Reading a minibinder's interface with molybdopterin synthase

A phenylalanine sits on a strand of the target, between an arginine and an asparagine, with its aromatic ring close to a helix. That strand and helix form much of our site on the molybdopterin synthase catalytic subunit from Chlorobiaceae, and facing them is a minibinder of 68 residues.

The target sequence: MISAHITIDRIDSWEFDMAASGSLGAELRFNGIVRDMEAGNRIGALHYEHYEGMAEQELRRIAGMAVERFSLEALHCVHRVGSIPVGESAVVVLVRSKHRGESLQALAWFMDELKQVVPIWKVGSSPA

The starting binder: MIKIELTSKELEEFVEEAQEILEELAKDGELKIFILARLYDIDTGEYYRAWFFEENGKAKYRFQKIEF

Backbone model:
């Protein structure tokens, strides 16, 4: 099962629509939170843009690849764009798997792919 | 509710692996990393909520026992 979303809204407490499961496995919730420092300078926000339509499609595509490669039960992702204040989440990823190691490896792989292929990019920052 | 069933040894290995991956993901990132996991130790019968986070580039973790 996969989902992928892009939004300008706050995602810190984003809840994914998921079926209940009693099976053995791992569930990990990854949060990438905006740091207060960029290249040695204090900042108050990061600014992200995206290629509308395509960014969400690519995010969904790599979510599907992760599920297949690592035999996951689910991968759900939401990425925030626009102006994101320090201390707020830029990305949330939820991974479910039957095996503990696969969920961690899948998360690492997915985040690396996201950085490389998904057309979401930082365009600047605001001072503190 | 989803649970992760692990022996106590597997739980220790999971913690080590999670810290390594967290440090790798945080290495060149503009983002602080935080991972929440739900775990079950089959040797003790205890449920845990585990938080993995970084401070000054160093991975750290915290467990909280869950009662049902």
């Amino acid at each position: 099962m996969i989902s992928a979303h892009i939004t300008i809204d706050r995602i810190d407490s984003w809840e994914f629509d998921m079926a209940a499961s009693g099976s053995l496995g791992a569930e990990l919730r990854f949060n990438g939170i905006v740091r207060d420092m960029e290249a040695g300078n204090r900042i108050g926000a990061l600014h992200y843009e995206h290629y509308e339509g395509m960014a969400e499609q690519e995010l969904r595509r790599i979510a599907g690849m992760a599920v297949e490669r690592f035999s996951l039960e689910a991968l759900h992702c939401v990425h925030r764009v626009g102006s994101i204040p320090v201390g707020e989440s830029a990305v949330v990823v939820l991974v479910r798997s039957k095996h503990r190691g696969e969920s961690l490896q899948a998360l690492a792989w997915f985040m690396d792919e996201l950085k490389q292929v998904v057309p979401i990019w930082k365009v600047g920052s605001s001072p503190a | 509710m989803i649970k992760i069933e692990l022996t106590s040894k597997e739980l220790e290995e999971f913690v080590e692996e999670a810290q390594e991956i967290l440090e790798e993901l945080a290495k060149d990132g503009e983002l602080k990393i935080f991972i929440l996991a739900r775990l079950y130790d089959i040797d003790t019968g205890e449920y845990y909520r585990a938080w993995f986070f970084e401070e000054n580039g160093k991975a750290k973790y915290r467990f909280q026992k869950i009662e049902f």

Every structure here is predicted, and every statement about binding is inferred from those structures, not measured. Each round makes one change to the best design so far, and only an improvement is carried forward.

We begin with L31I. The binder's Leu31 lies in a loop, nestled against the target's Gly32, Ile33, Val34 and Ala90. What is the effect of so modest a swap? Unfavourable: predicted binding suffers. The variant cannot be placed on the target with confidence, so we have no new contacts to read. Isoleucine branches closer to the backbone, which may fit this niche poorly.

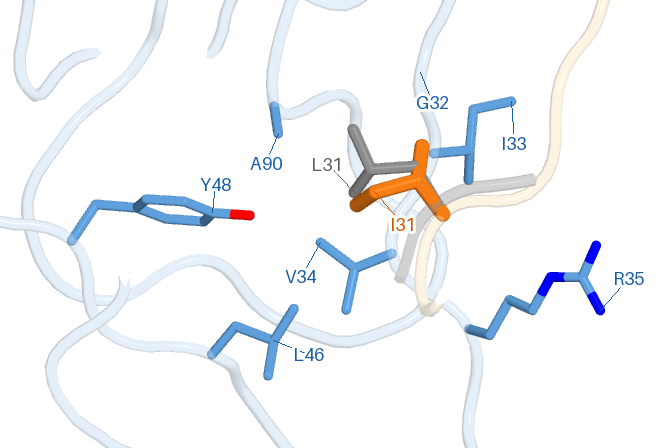
L31I, with the old side chain gray, the new one orange, and target residues in blue, including Gly32, Ile33, Val34 and Ala90. These views use one predicted model apiece and draw its polar contacts as dashes; a bond that most other predictions lack is treated as absent in the text.

K32Q alters the binder's second strand, where Lys32 makes a backbone hydrogen bond with the target's Ile33 and rests against it. Is the variant a stronger or weaker binder? Stronger, in the prediction, and it becomes the best design so far. Gln32 keeps the hydrogen bond and now leans on the target's Arg35. A neutral amide is probably an easier neighbour for that arginine than a positive lysine.

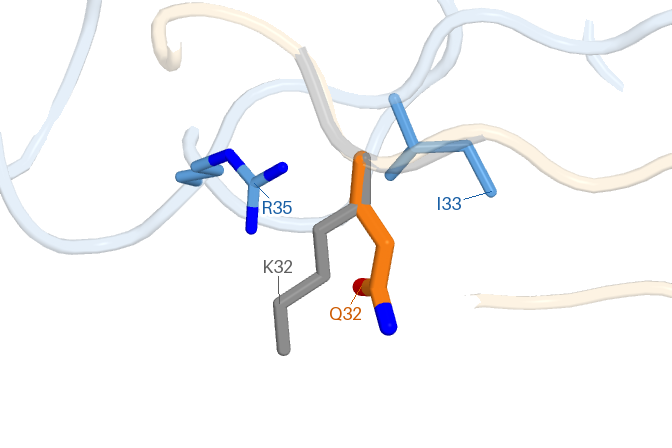
K32Q beside the target's Ile33 and Arg35.

On the binder's helix, I21T replaces an isoleucine that touches the target's Leu104 and Ala108. How does this variant fare? About equally, as modelled, so Ile21 stays. Thr21 reaches only Leu104. Elsewhere, the binder's Arg38 gains a salt bridge to the target's Glu27, while the binder's Glu17 and Glu30 give up contacts. The gains and losses may roughly cancel.

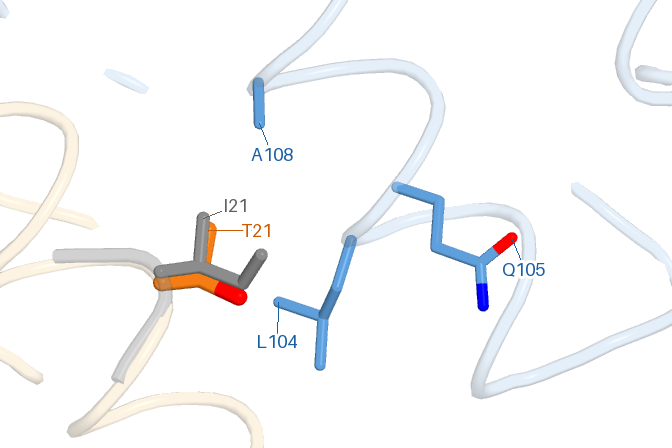
I21T with the target's Leu104, Gln105 and Ala108.

E30K reverses a charge in the binder's loop. Glu30 forms a salt bridge with the target's Lys122 and a backbone hydrogen bond with its Arg35, but also lies near its negative Glu38. Does the reversal damage binding? It does: predicted binding suffers badly, and no reliable arrangement of the complex emerges. Facing Lys122 with another lysine likely costs more than any attraction to Glu38 repays.

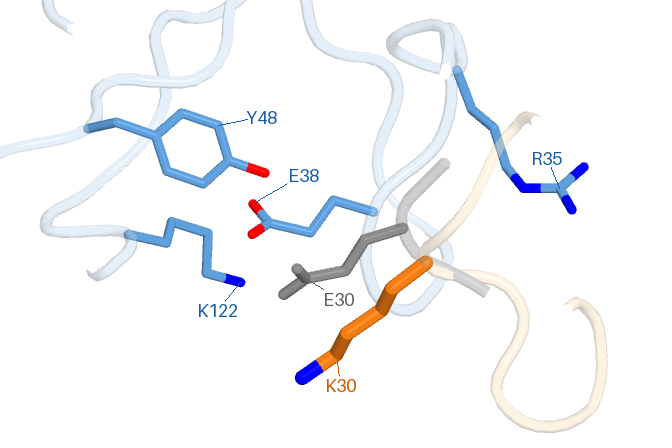
E30K laid onto the earlier design's pose, with the target's Arg35, Glu38, Tyr48 and Lys122.

In the same loop, D28L replaces an aspartate that forms a salt bridge with the target's Lys115. How should we characterise the effect? As unfavourable, since computed binding declines. Leu28 makes a hydrogen bond to Lys115 through its backbone but cannot pair with the charge, and the binder's Glu30 loses its backbone bond to the target's Arg35. The missing salt bridge is a plausible cause.

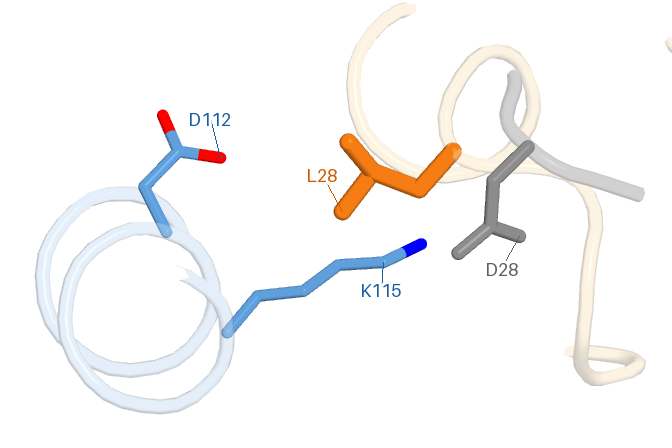
D28L near the target's Asp112 and Lys115.

A18W puts a large ring on the binder's helix, where little Ala18 touches the target's Leu104. Stronger or weaker? Neither: it is predicted to be on par with the best design so far, and is not kept. Trp18 reaches the target's Leu28 as well as Leu104, and the binder's second strand gains some contacts, but its Ile35 parts from the target's Leu107. There seems to be room for bulk here, with little reward.

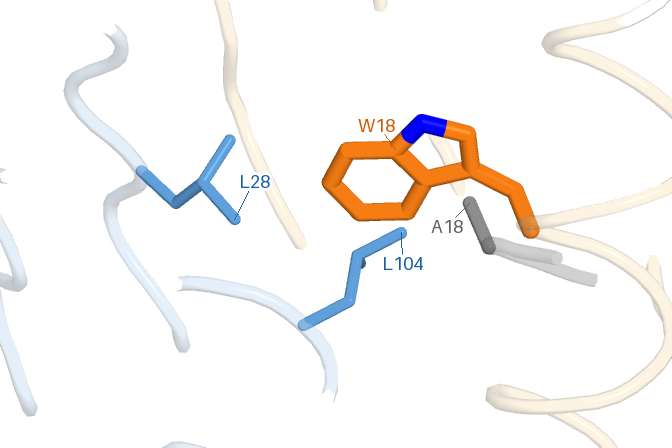
A18W with the target's Leu28 and Leu104.

L31A trims the binder's loop leucine, which sits against the target's Gly32, Ile33, Val34 and Ala90 and has a backbone hydrogen bond to Arg35. How does the trimmed variant fare? Worse, by prediction. Ala31 touches only Gly32, and the binder's neighbouring Glu30 loses its backbone bond to Arg35 and its packing against the target's Lys122. Leucine apparently both fills the niche and steadies the loop.

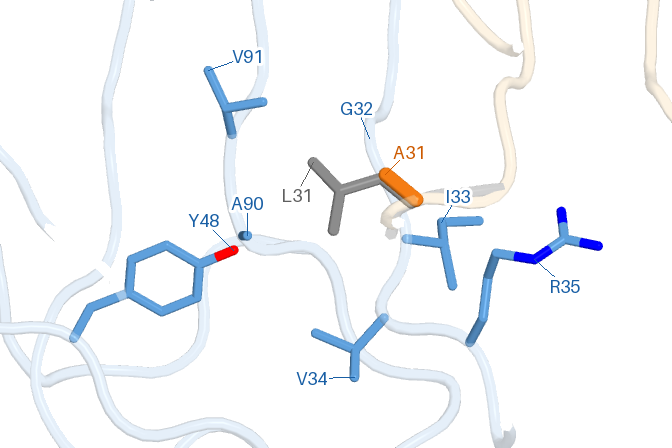
L31A among target residues including Gly32, Ile33, Val34, Arg35 and Ala90.

I21W enlarges the binder's helix residue that meets the target's Leu104 and Ala108. Does this harm binding? It does, according to the prediction, and the binder's placement becomes uncertain. A likely reading is that the space between the two helices cannot take a tryptophan at this point, although one fits about a turn away.

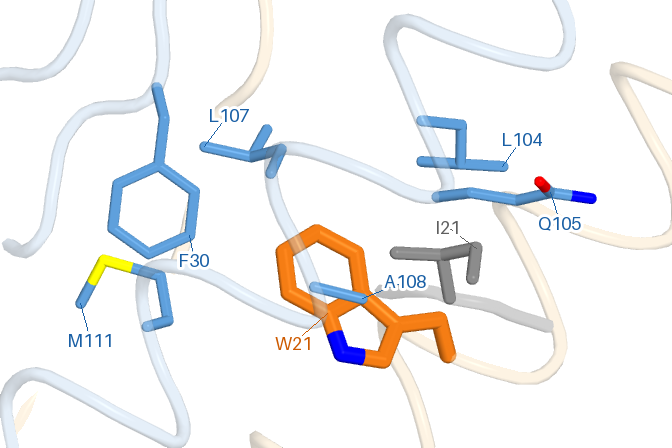
I21W with target residues including Phe30, Leu104, Ala108 and Met111.

L36V takes us back to the binder's second strand, where Leu36 pairs, backbone to backbone, with the target's Arg29. What effect does valine have? A neutral one: modelled binding is about the same, and leucine stays. Val36 makes the same hydrogen bond, which may be why the shorter side chain goes unnoticed in this design.

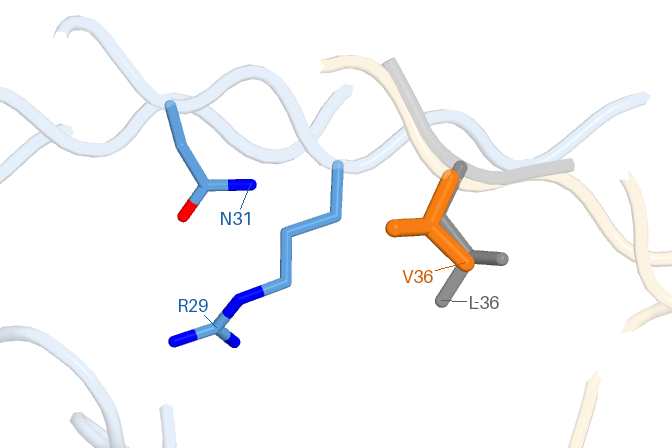
L36V beside the target's Arg29 and Asn31.

Along that strand, I33R replaces the binder's Ile33, which lies against the ring of the target's Phe30. Do we expect a stronger or a weaker binder? The prediction is weaker, with no trustworthy pose to inspect. Presumably a charged group is costly to bury on this oily patch, where it must shed its water.

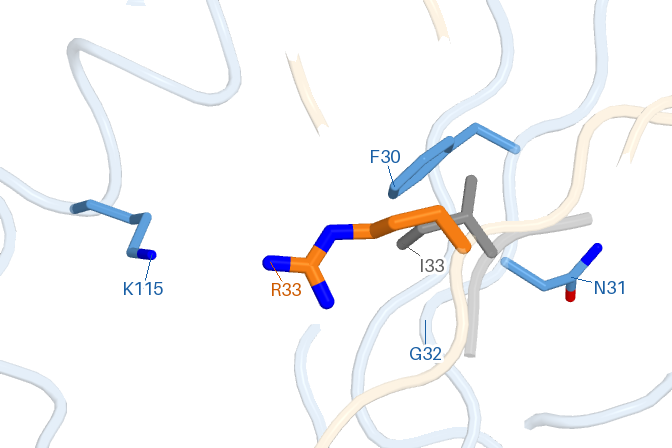
I33R with the target's Phe30, Asn31, Gly32 and Lys115.

Near the end of the binder's helix, A26W replaces an alanine that only grazes the target's Arg35. How does tryptophan fare here? It is predicted to fare worse, and where the variant sits is unclear. The slight original contact does not explain this, though the ring might crowd the adjoining loop.

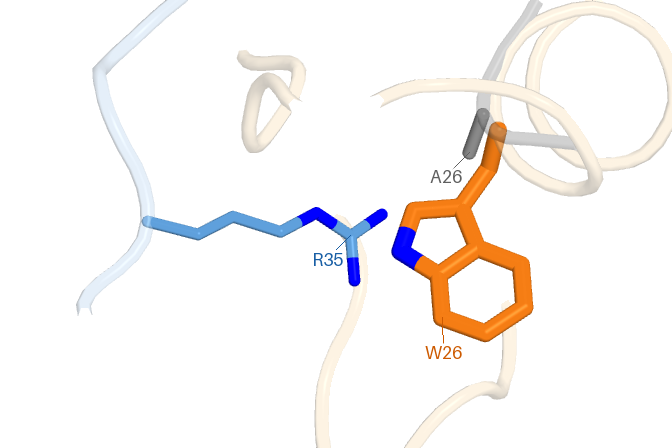
A26W near the target's Arg35.

I4M moves us to the binder's first strand, where Ile4 rests on the target's Gly25 and Ala26. Does methionine damage binding? It doesn't: predicted binding improves greatly, and this is now the best design so far. Met4 keeps Ala26 and trades Gly25 for the target's Arg100, while the binder's Met1 settles onto the target's Glu27, Leu28 and Arg29. Some packing on the target's Leu104 and Phe30 is lost. The longer, flexible side chain may let the start of the binder's chain seat more closely.

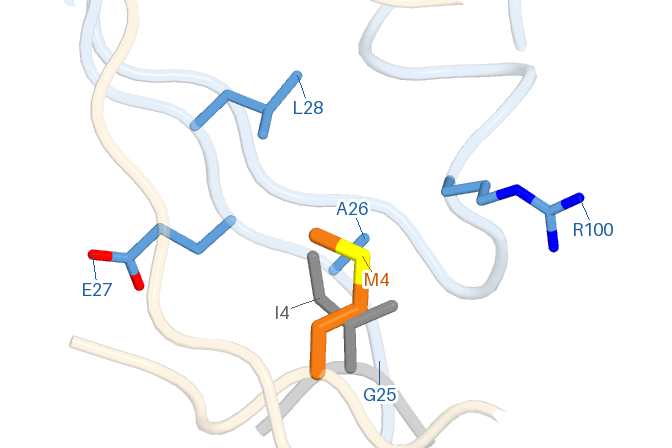
I4M with the target's Gly25, Ala26, Glu27, Leu28 and Arg100.

Now consider L36T. The binder's Leu36 still has its backbone bond to the target's Arg29, and in this design it also lies against that residue. What is the effect of threonine? Very unfavourable: computed binding falls sharply. Thr36 keeps the bond but loses the packing, and the binder's Met1 leaves the target's Glu27, Leu28 and Arg29, despite fresh contacts along the binder's helix. A short side chain may fail to support Arg29 and Met1. The similarly shaped valine was tried before Met1 made those contacts, so we cannot simply blame polarity.

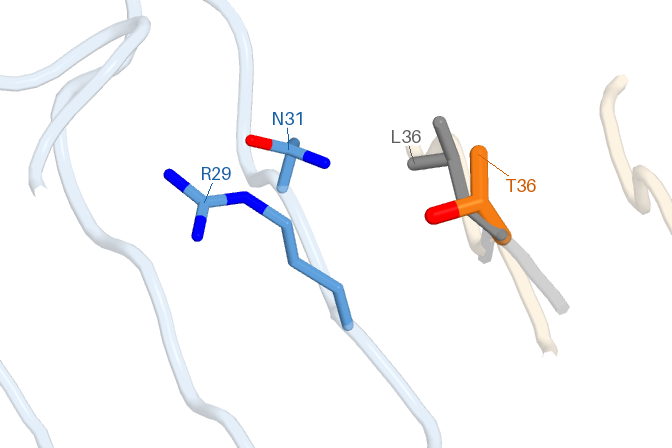
L36T beside the target's Arg29 and Asn31.

I21R brings a charge to the binder's helix, where Ile21 meets the target's Leu104 and Ala108. Is this binder stronger or weaker? Far weaker, as modelled. Arg21 merely brushes the target's Leu104 and Gln105, and the binder's Met1 loses its hold, although its Glu10 gains a salt bridge to the target's Arg100. Taken with threonine and tryptophan, this suggests a spot suited to compact, uncharged side chains.

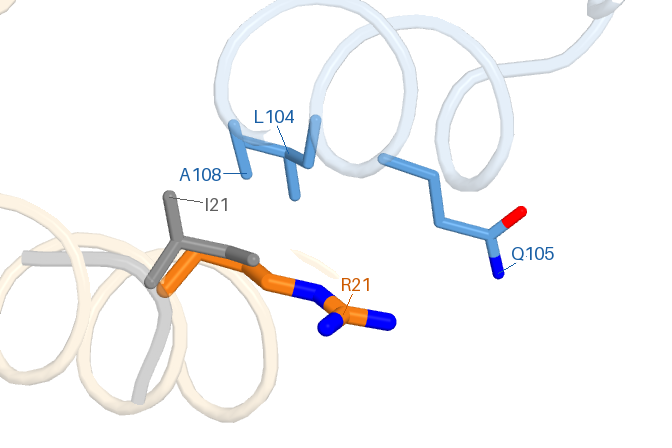
I21R with the target's Leu104, Gln105 and Ala108.

F34L removes a ring from the binder's second strand, where Phe34 makes a backbone bond with the target's Asn31 and touches its Ile33. How does leucine fare? Better, in the prediction, and the change is carried forward. Leu34 keeps both contacts, while the binder's Gln32 gains packing on the target's Ile33 and the binder's Glu30 loses packing on the target's Lys122. These shifts explain little, though a smaller side chain may let the strands lie more snugly.

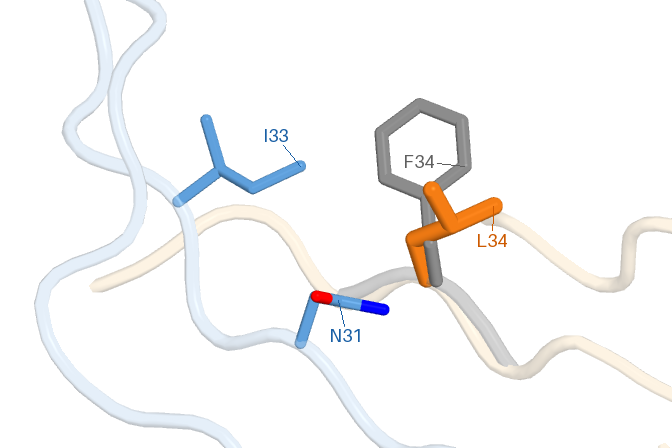
F34L beside the target's Asn31 and Ile33.

L31M revisits the binder's loop, with its leucine against the target's Gly32, Ile33, Val34 and Ala90 and its backbone bond to Arg35. Does methionine hurt binding? It doesn't: predicted binding holds steady, so leucine remains. Met31 keeps only Gly32 of those partners but reaches the target's Val91. Unlike alanine and isoleucine, it has reach without a branch next to the backbone, which may be what the niche requires.

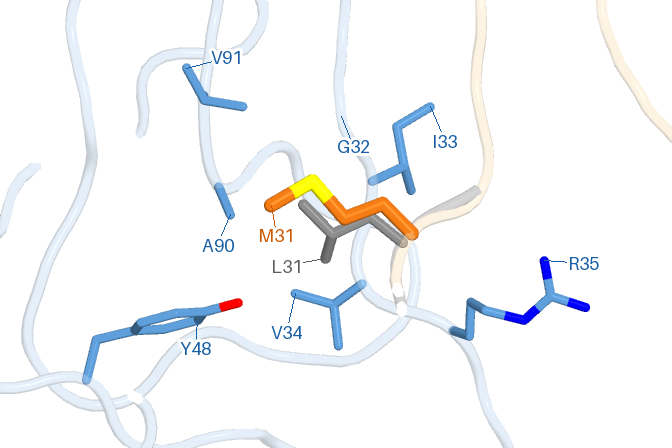
L31M among target residues including Gly32, Val34, Ala90 and Val91.

L36Q offers an amide in place of the binder's leucine that bonds to and rests on the target's Arg29. How would you characterise the effect? It is neutral in the computation, and the change is not kept. Gln36 preserves both contacts and adds a hydrogen bond to the target's Asn31, which the binder's Leu34 now also leans on. Set beside threonine, this suggests that length matters more than oiliness here.

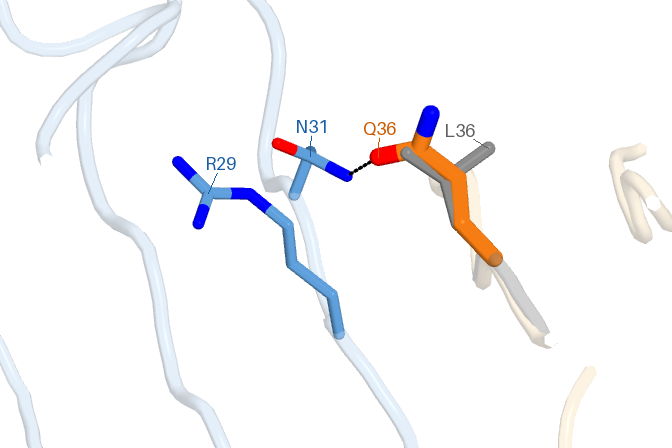
L36Q beside the target's Arg29 and Asn31.

On the binder's helix, E17L replaces a glutamate that now forms a salt bridge with the target's Arg100. Stronger or weaker? The prediction is much weaker. Leu17 lies against the target's Leu104, and the binder's Glu10 picks up a salt bridge to Arg100. However, the binder's Met1 and Phe14 both lose the target's Leu28, and Met1 also loses the target's Glu27. The original charge pair may position the helix in a way that extra oily contact cannot.

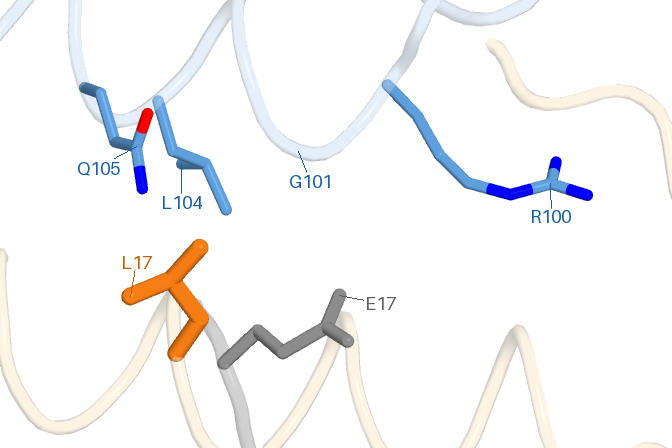
E17L with the target's Arg100, Gly101, Leu104 and Gln105.

The best design overall carries K32Q, I4M and F34L. It is predicted to bind far better than the starting design, and its interface is modelled with confidence.

Its sequence: MIKMELTSKELEEFVEEAQEILEELAKDGELQILILARLYDIDTGEYYRAWFFEENGKAKYRFQKIEF

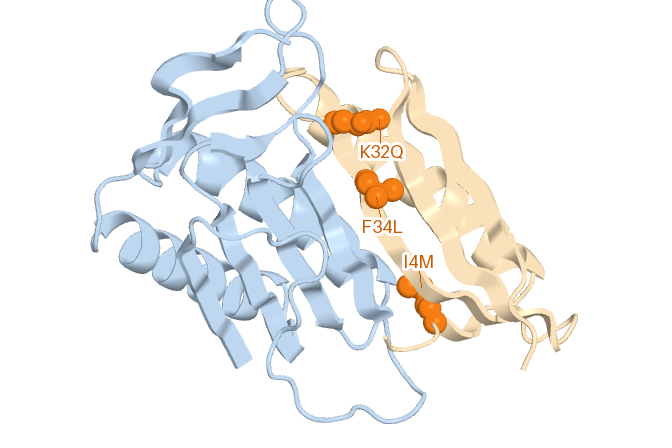
The whole final complex, with the target pale blue, the binder pale orange, and side chains that differ from the start as orange spheres.

So what does this target want? The predictions favour a binder strand whose positions 32, 34 and 36 pair by backbone with the target's Ile33, Asn31 and Arg29. They prefer glutamine to lysine at 32 and leucine to phenylalanine at 34, and accept leucine or glutamine at 36. Around that strand they favour fitted hydrophobic side chains on the binder: leucine or methionine at 31, isoleucine at 33 against the target's Phe30, a compact residue at 21 against its Leu104, and methionine at 4 reaching its Ala26 and Arg100. They also favour acidic residues at binder positions 17, 28 and 30, near the target's Arg100, Lys115 and Lys122.

On the binder, the predictions argue against removing or reversing those negative charges, and against arginine at 21 or 33, tryptophan at 21 or 26, alanine or isoleucine at 31, and threonine at 36.